The target is ribonuclease P protein component 1 from Archaea.

Target sequence: MITAKNLKKHELIGLEAEIITSNNEDLVGLKGKIVDETRNLIVLETKKGEKKILKKEATFKIKIQDEEVRVDGNVLVGRPEERIKK

Starting antibody Fv, numbered sequentially along each chain: VH: QVQLKESGPGLVAPSQSLSITCTVSGFPLSKLYVHWVRQPPGKGLEWLGMMLRGGTTDYNSALKSRLSISKDNSKSQVFLKMNSLQTDDTAMYYCASNIPYESSGMAYWGQGTSVTVSS VL: DIVMTQSPSSLAMSVGQKVTMNCKSSQSLFDKAFNDNFLAWYQQKPGQSPKLLIYFASNRYSGVPDRFIGSGSGTDFTLTISSVEAEDLADYFCQQMFGDDYTFGGGTKVEIK

The two are predicted to dock like this:
Amino acid sequence: MITAKNLKKHELIGLEAEIITSNNEDLVGLKGKIVDETRNLIVLETKKGEKKILKKEATFKIKIQDEEVRVDGNVLVGRPEERIKK
Amino acid sequence: QVQLKESGPGLVAPSQSLSITCTVSGFPLSKLYVHWVRQPPGKGLEWLGMMLRGGTTDYNSALKSRLSISKDNSKSQVFLKMNSLQTDDTAMYYCASNIPYESSGMAYWGQGTSVTVSS
Amino acid sequence: DIVMTQSPSSLAMSVGQKVTMNCKSSQSLFDKAFNDNFLAWYQQKPGQSPKLLIYFASNRYSGVPDRFIGSGSGTDFTLTISSVEAEDLADYFCQQMFGDDYTFGGGTKVEIK
Repeated sequence: MITAKNLKKHELIGLEAEIITSNNEDLVGLKGKIVDETRNLIVLETKKGEKKILKKEATFKIKIQDEEVRVDGNVLVGRPEERIKK
Repeated sequence: QVQLKESGPGLVAPSQSLSITCTVSGFPLSKLYVHWVRQPPGKGLEWLGMMLRGGTTDYNSALKSRLSISKDNSKSQVFLKMNSLQTDDTAMYYCASNIPYESSGMAYWGQGTSVTVSS
Repeated sequence: DIVMTQSPSSLAMSVGQKVTMNCKSSQSLFDKAFNDNFLAWYQQKPGQSPKLLIYFASNRYSGVPDRFIGSGSGTDFTLTISSVEAEDLADYFCQQMFGDDYTFGGGTKVEIK
């Protein structure tokens, strides 16, 4: 079960996310489901299509069950298996 | 290539429910956006709703209370359910799809299935 | 929601003539996050399913002949057939994929003389 405590070590695929801040202000407010990730990228699925977002250049609001967690994209750099090893 | 085929009941009595199955072949359903579109005889196209590849659904706001879209990726099937049919729901019903990184428009269409609502 | 208005409702042309049809939306279809206009054009020949011609207002879908040209932005869009052929007999529909409901225009019927 995903919690606010273990989110940064968890696989992100399947989670709903919204971009709260970004170096590219045109992305602020974009929201969707995370359908893929790489070391440096999150792919958001929206009705309009998919968008690749650099983790380190944004902060995200990620929905977990009944709550929303604000997370700096820098803490999400790396794949889940790399993040677990901290 | 992506192929779609609709299967539906043909004739439905008023006030009953419609169930249509869209069977996808030639490409993984899990990688597609799938839409439902209908066309009354001799008339234009009406978007009914969609299923994103991650499972999120969205519906035509005027019809939302009567519609449900679901899918089974392992069977490569997408399902449309529509409740409380009336005679003006008579139409050709299409499933259509796109690969989200290939195009934003609906590139792949089934042949459609005719649904007549009559007593 | 977003209303799509197509004009003309019908037209008849001889082979080789230029066909122009228009699509207007009640609000802008430009999305700043995607940097594109969410407008598609479809062809529906008699008795057939629609076929995608153009997406993002001006991008021809794979396999679509280069005589089909989409243009426009914001609220005003045009589909042009530069030299119409007999096989282009069809209804043509625009569709916005920007708003909450993905609405279609009412269509333009193209007949060949």

All structures and binding outcomes here are computational predictions, and none has been measured.

Once light D31S+D100E+Y102R is introduced, the antibody is predicted to bind far more loosely. In the starting design, light Asp31 forms a salt bridge with target Lys48, while light Asp100 and Tyr102 hydrogen-bond to target Lys47. The variant cannot be placed reliably. Removing an acid and adding a base beside two lysines may be responsible, but no mutation is isolated.

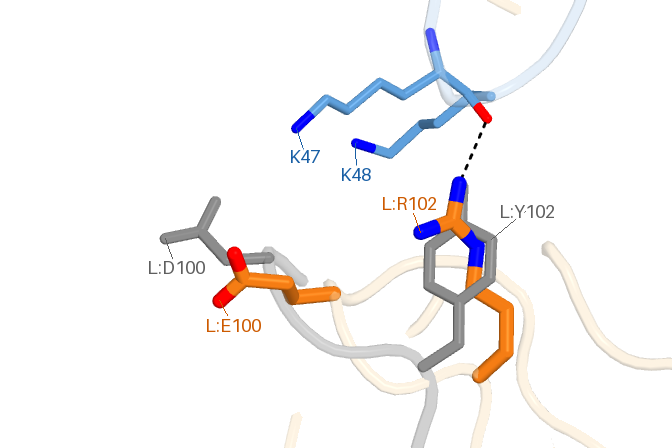
Light Y102R and D100E near target Lys47 and Lys48, with old side chains gray, new ones orange and target residues blue. Throughout, dashed lines are the polar contacts of just the one model drawn; the text counts only contacts that most of the models share.

The light Y102D variant is predicted to bind more tightly than the starting design. In CDR-L3, a tyrosine that touches target Lys47 and hydrogen-bonds to its backbone gives way to a salt bridge with that lysine. Light Phe98 also gains a backbone hydrogen bond to target Lys48. Charge pairing probably explains the gain, and this variant becomes the current lead.

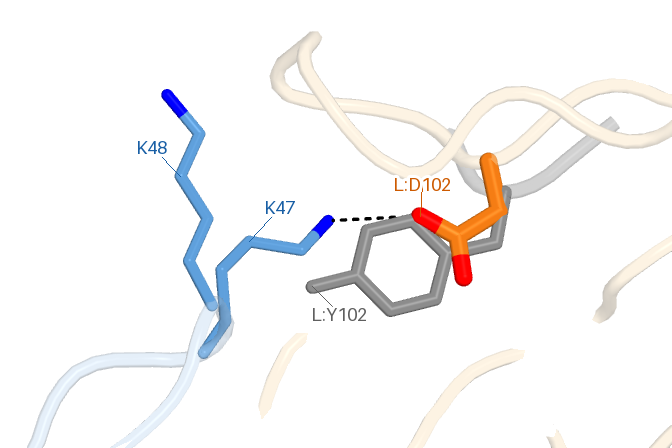
Light Y102D with target Lys47 and Lys48.

For heavy Y33W, the predicted consequence is weakened binding. Tryptophan keeps this CDR-H1 position against target Glu45, Lys47 and Gly49, but hydrogen-bonds to Glu45 instead of the Thr46 backbone. Heavy Leu52 also loses contact with target Thr46, suggesting that the larger ring fits less well. Tyrosine stays.

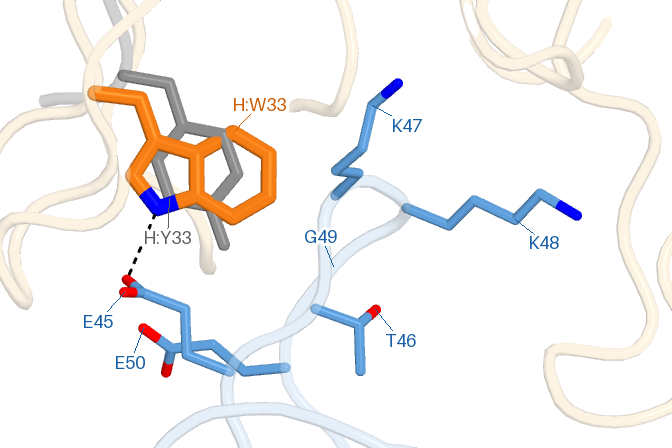
Heavy Y33W beside target residues Glu45 through Glu50.

Heavy T56D+D58G with light D31E weakens modelled binding. In CDR-H2, heavy Asp56 replaces a marginal contact with a salt bridge to target Lys33, but lies near the like charges of target Glu16 and Glu45. Heavy Gly58 gives up the salt bridge to target Lys47, while light Glu31 preserves the one to Lys48. Either heavy mutation could contribute, and the set is dropped.

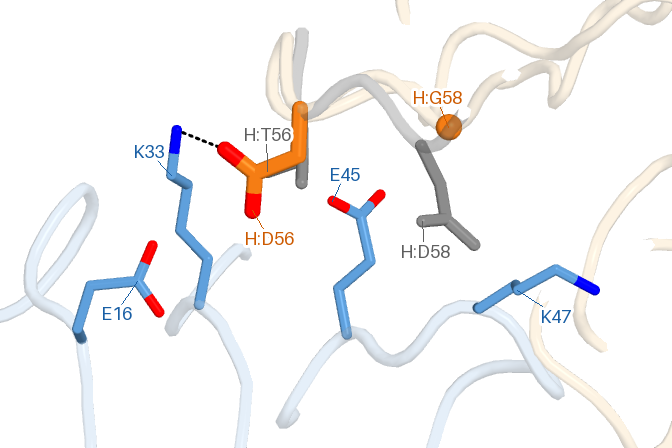
Heavy T56D and D58G with target Glu16, Lys33, Glu45 and Lys47.

Heavy L52Y+G55D with light D31T is expected to leave the antibody much less able to bind, and yields no dependable pose. In the current lead, heavy Leu52 lies against target Glu45, Thr46 and Lys47, and heavy Gly55 grazes Glu45. The variant adds a ring and an acid there and removes the acid paired with target Lys48, so several causes are plausible.

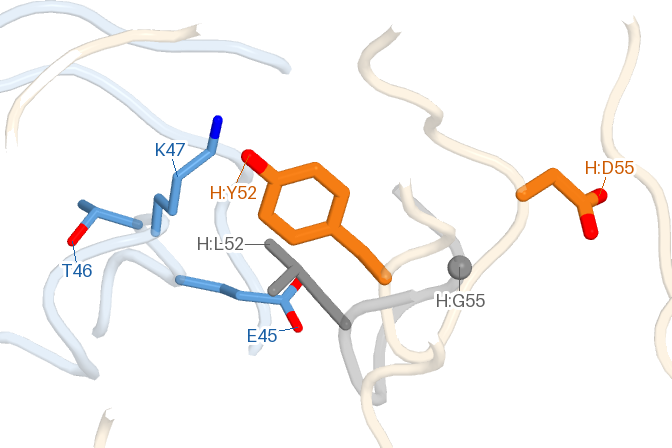
Heavy L52Y and G55D near target Glu45, Thr46 and Lys47.

Following light F38Y, the complex shows severely impaired binding in the model. Light Phe38, in CDR-L1, rests against target Lys48. The added hydroxyl may find no room or partner there, although without a settled pose the contacts cannot show this.

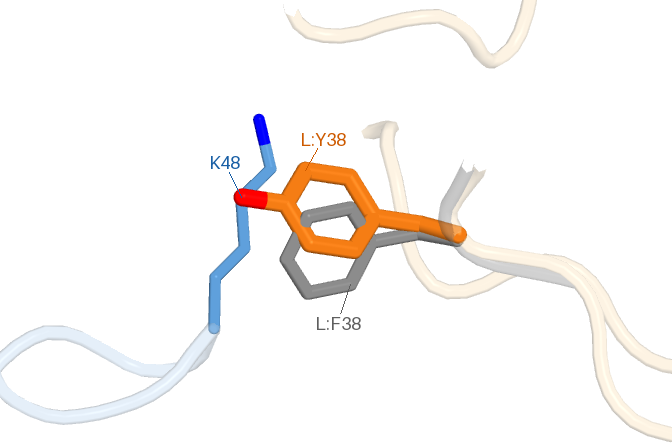
Light F38Y overlaid on the current lead's pose, with target Lys48.

With light D31Y+K32N+F34Q in place, the antibody is predicted to bind far more loosely. Light Tyr31 reaches the backbone of target Asp26 but forfeits the Lys48 salt bridge, and light Asn32 only brushes Asp26, where lysine made firmer contact. Light Gln34 trades aromatic packing on target Lys48, Gly49 and Lys51 for a hydrogen bond to Lys51. The new polar contacts apparently cannot offset these combined losses.

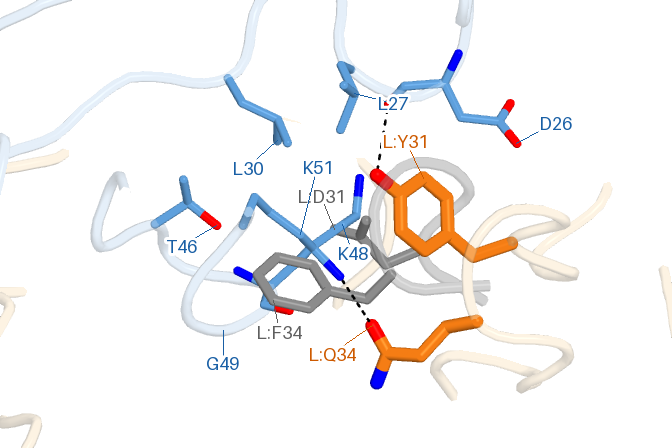
Light F34Q and D31Y among target residues including Asp26, Lys48, Gly49 and Lys51.

The variant combining heavy R53K+G54H with light G99D is predicted to bind about as tightly as the current lead. Heavy Lys53 keeps the salt bridge to target Glu50, and light Asp99 keeps the backbone hydrogen bond to target Lys47. Heavy His54 adds contacts with target Val35 and Glu45, while heavy Tyr33 loses target Gly49. The main interactions survive, and the lead is unchanged.

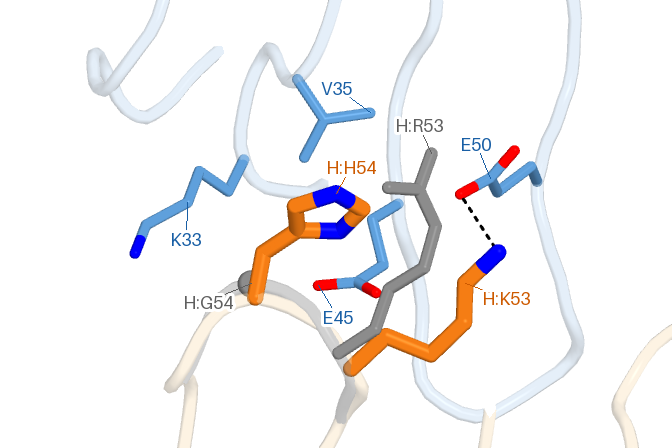
Heavy G54H and R53K with target Lys33, Val35, Glu45 and Glu50.

Light A33I has the computed effect of weakening binding. In the current lead, this CDR-L1 alanine touches target Leu27. Isoleucine instead meets target Leu30 and Lys51 and retains the backbone hydrogen bond to Lys51. These contacts do not clearly explain the loss, and alanine stays.

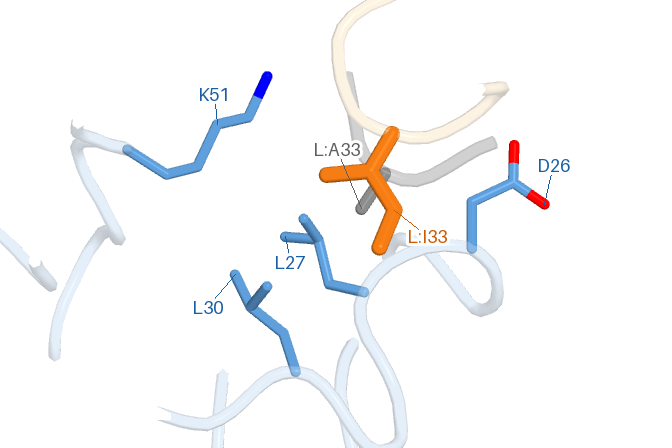
Light A33I with target Asp26, Leu27, Leu30 and Lys51.

Heavy Y33G+L52N+D58S sharply weakens predicted binding. Heavy Gly33 makes no lasting contact, heavy Asn52 reaches only target Glu45, and heavy Ser58 touches target Lys47 without a salt bridge. Heavy Met50 and light Asp100 also lose that lysine. Together, the mutations appear to strip away much of the surface cradling the target's Lys47 loop.

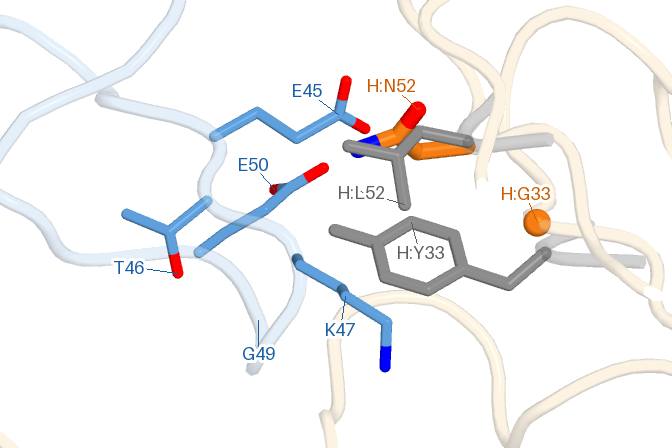
Heavy L52N and Y33G beside target Glu45, Thr46, Lys47, Gly49 and Glu50.

Light A33S is expected to leave the antibody less able to bind. Serine gains hydrogen bonds to the backbone of target Asp26 and touches target Leu30 instead of Leu27, yet is not retained. Both serine and isoleucine lose the Leu27 contact, so a small nonpolar side chain may fit best.

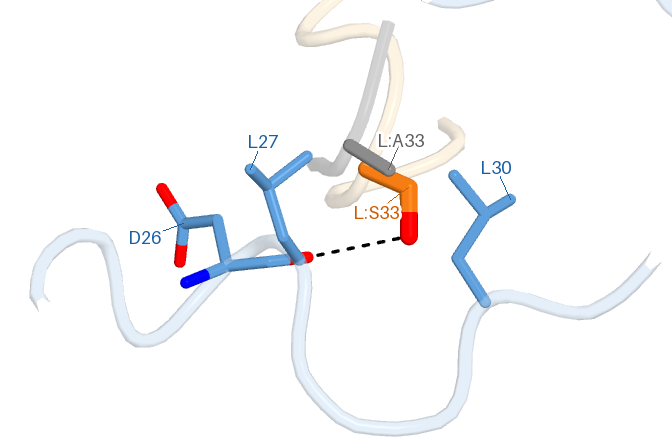
Light A33S with target Asp26, Leu27 and Leu30.

Following heavy L52Y alone, modelled binding is greatly impaired. No reliable pose replaces the leucine's packing along target Glu45, Thr46 and Lys47. This mutation could therefore account for the earlier triple variant's loss by itself, perhaps because a rigid ring cannot fit there.

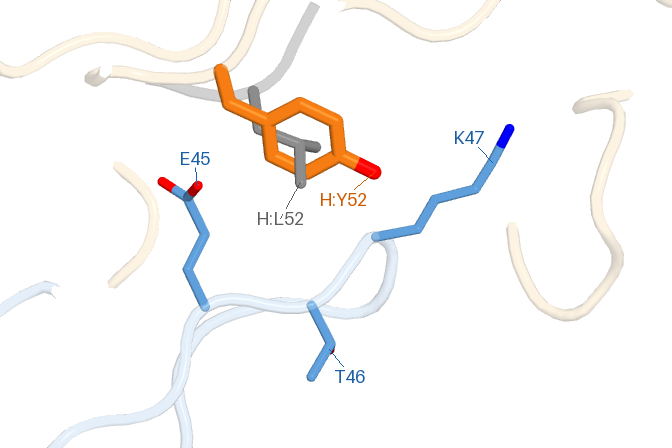
Heavy L52Y near target Glu45, Thr46 and Lys47.

Once light F38V is made, the antibody is predicted to bind more loosely. Valine still touches target Lys48, but light Phe98 loses both its packing and its backbone hydrogen bond to that residue. Given the tyrosine result, phenylalanine seems to have the size and nonpolar character this site needs, and it stays.

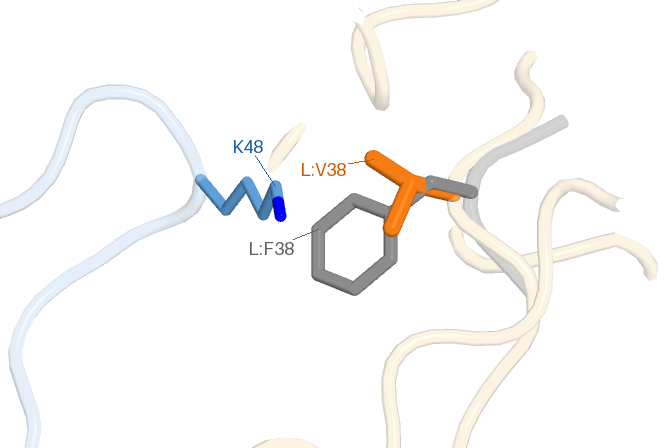
Light F38V with target Lys48.

The light D31Q variant is predicted to bind far less tightly than the current lead, and its pose is unresolved. Glutamine cannot reproduce the aspartate's salt bridge to target Lys48. Every variant with a neutral residue here fares very poorly, and this single mutation suggests that the charge matters.

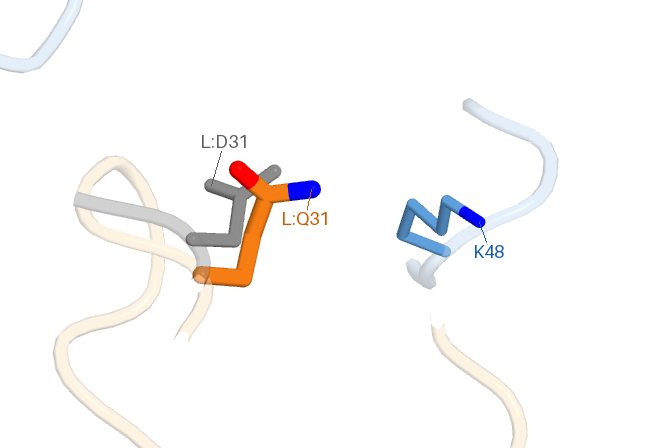
Light D31Q near target Lys48.

For heavy L52R, the predicted consequence is strengthened binding. Arginine keeps the leucine's packing on target Glu45, Thr46 and Lys47 and adds a hydrogen bond to the Glu45 backbone. Around target Lys47, heavy Trp47 gains contact, while the heavy Asp58 salt bridge and light Asp100 hydrogen bond are lost. A flexible chain with a polar tip may fit where a ring does not. This variant becomes the current lead.

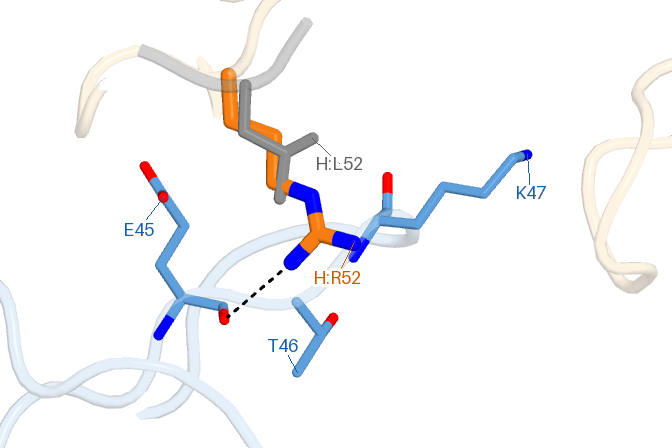
Heavy L52R with target Glu45, Thr46 and Lys47.

Heavy G54S with light D36N+M97L strengthens modelled binding, and all three are carried forward. Heavy Ser54 adds a side-chain hydrogen bond to target Glu45 and loses the backbone bond to target Lys33, which heavy Thr56 now engages. Light positions 36 and 97 make little or no contact before or after. The serine is a plausible contributor, but its effect is not isolated.

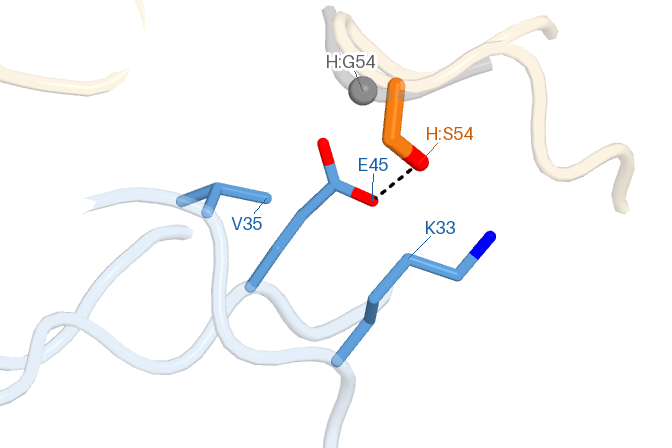
Heavy G54S with target Lys33, Val35 and Glu45.

Heavy Y33F is expected to leave the antibody about as able to bind as before. Phenylalanine keeps the packing on target Glu45 and Gly49 without the hydrogen bond to the Thr46 backbone, suggesting that the ring matters more than the hydroxyl. The current lead keeps tyrosine.

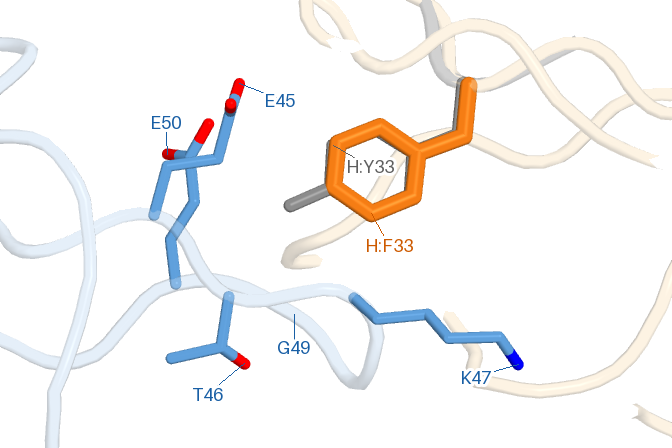
Heavy Y33F beside target Glu45, Thr46, Lys47, Gly49 and Glu50.

The best design carries heavy L52R+G54S and light D36N+M97L+Y102D. It has a confidently modelled interface and is predicted to bind far better than the starting antibody.

Final sequence: VH: QVQLKESGPGLVAPSQSLSITCTVSGFPLSKLYVHWVRQPPGKGLEWLGMMRRSGTTDYNSALKSRLSISKDNSKSQVFLKMNSLQTDDTAMYYCASNIPYESSGMAYWGQGTSVTVSS VL: DIVMTQSPSSLAMSVGQKVTMNCKSSQSLFDKAFNNNFLAWYQQKPGQSPKLLIYFASNRYSGVPDRFIGSGSGTDFTLTISSVEAEDLADYFCQQLFGDDDTFGGGTKVEIK

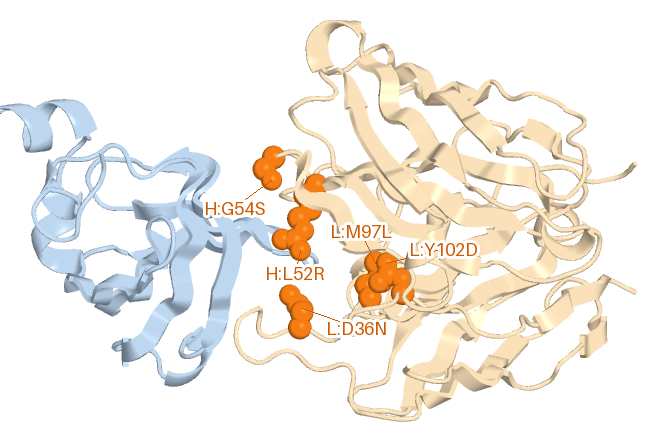
The final complex, with the target pale blue, the antibody pale orange and side chains that differ from the start as orange spheres.

The predictions favor a binder that surrounds the target's Lys47–Lys48 loop with acids and nonpolar surface. Aspartates at light 102 and 31 pair with Lys47 and Lys48 respectively, and phenylalanines at light 34, 38 and 98 pack against Lys48. Along target Glu45 to Glu50, the preferred residues are tyrosine or phenylalanine at heavy 33, arginine at heavy 52 and a base at heavy 53 facing Glu50. Serine at heavy 54 suits Glu45, although it is tested only in combination.

The predictions disfavor a neutral residue at light 31, tyrosine at heavy 52, tryptophan at heavy 33, tyrosine or valine at light 38, and isoleucine or serine in place of light Ala33. An extra hydrogen bond is no guarantee of better predicted binding, particularly when existing packing or charge pairing is lost.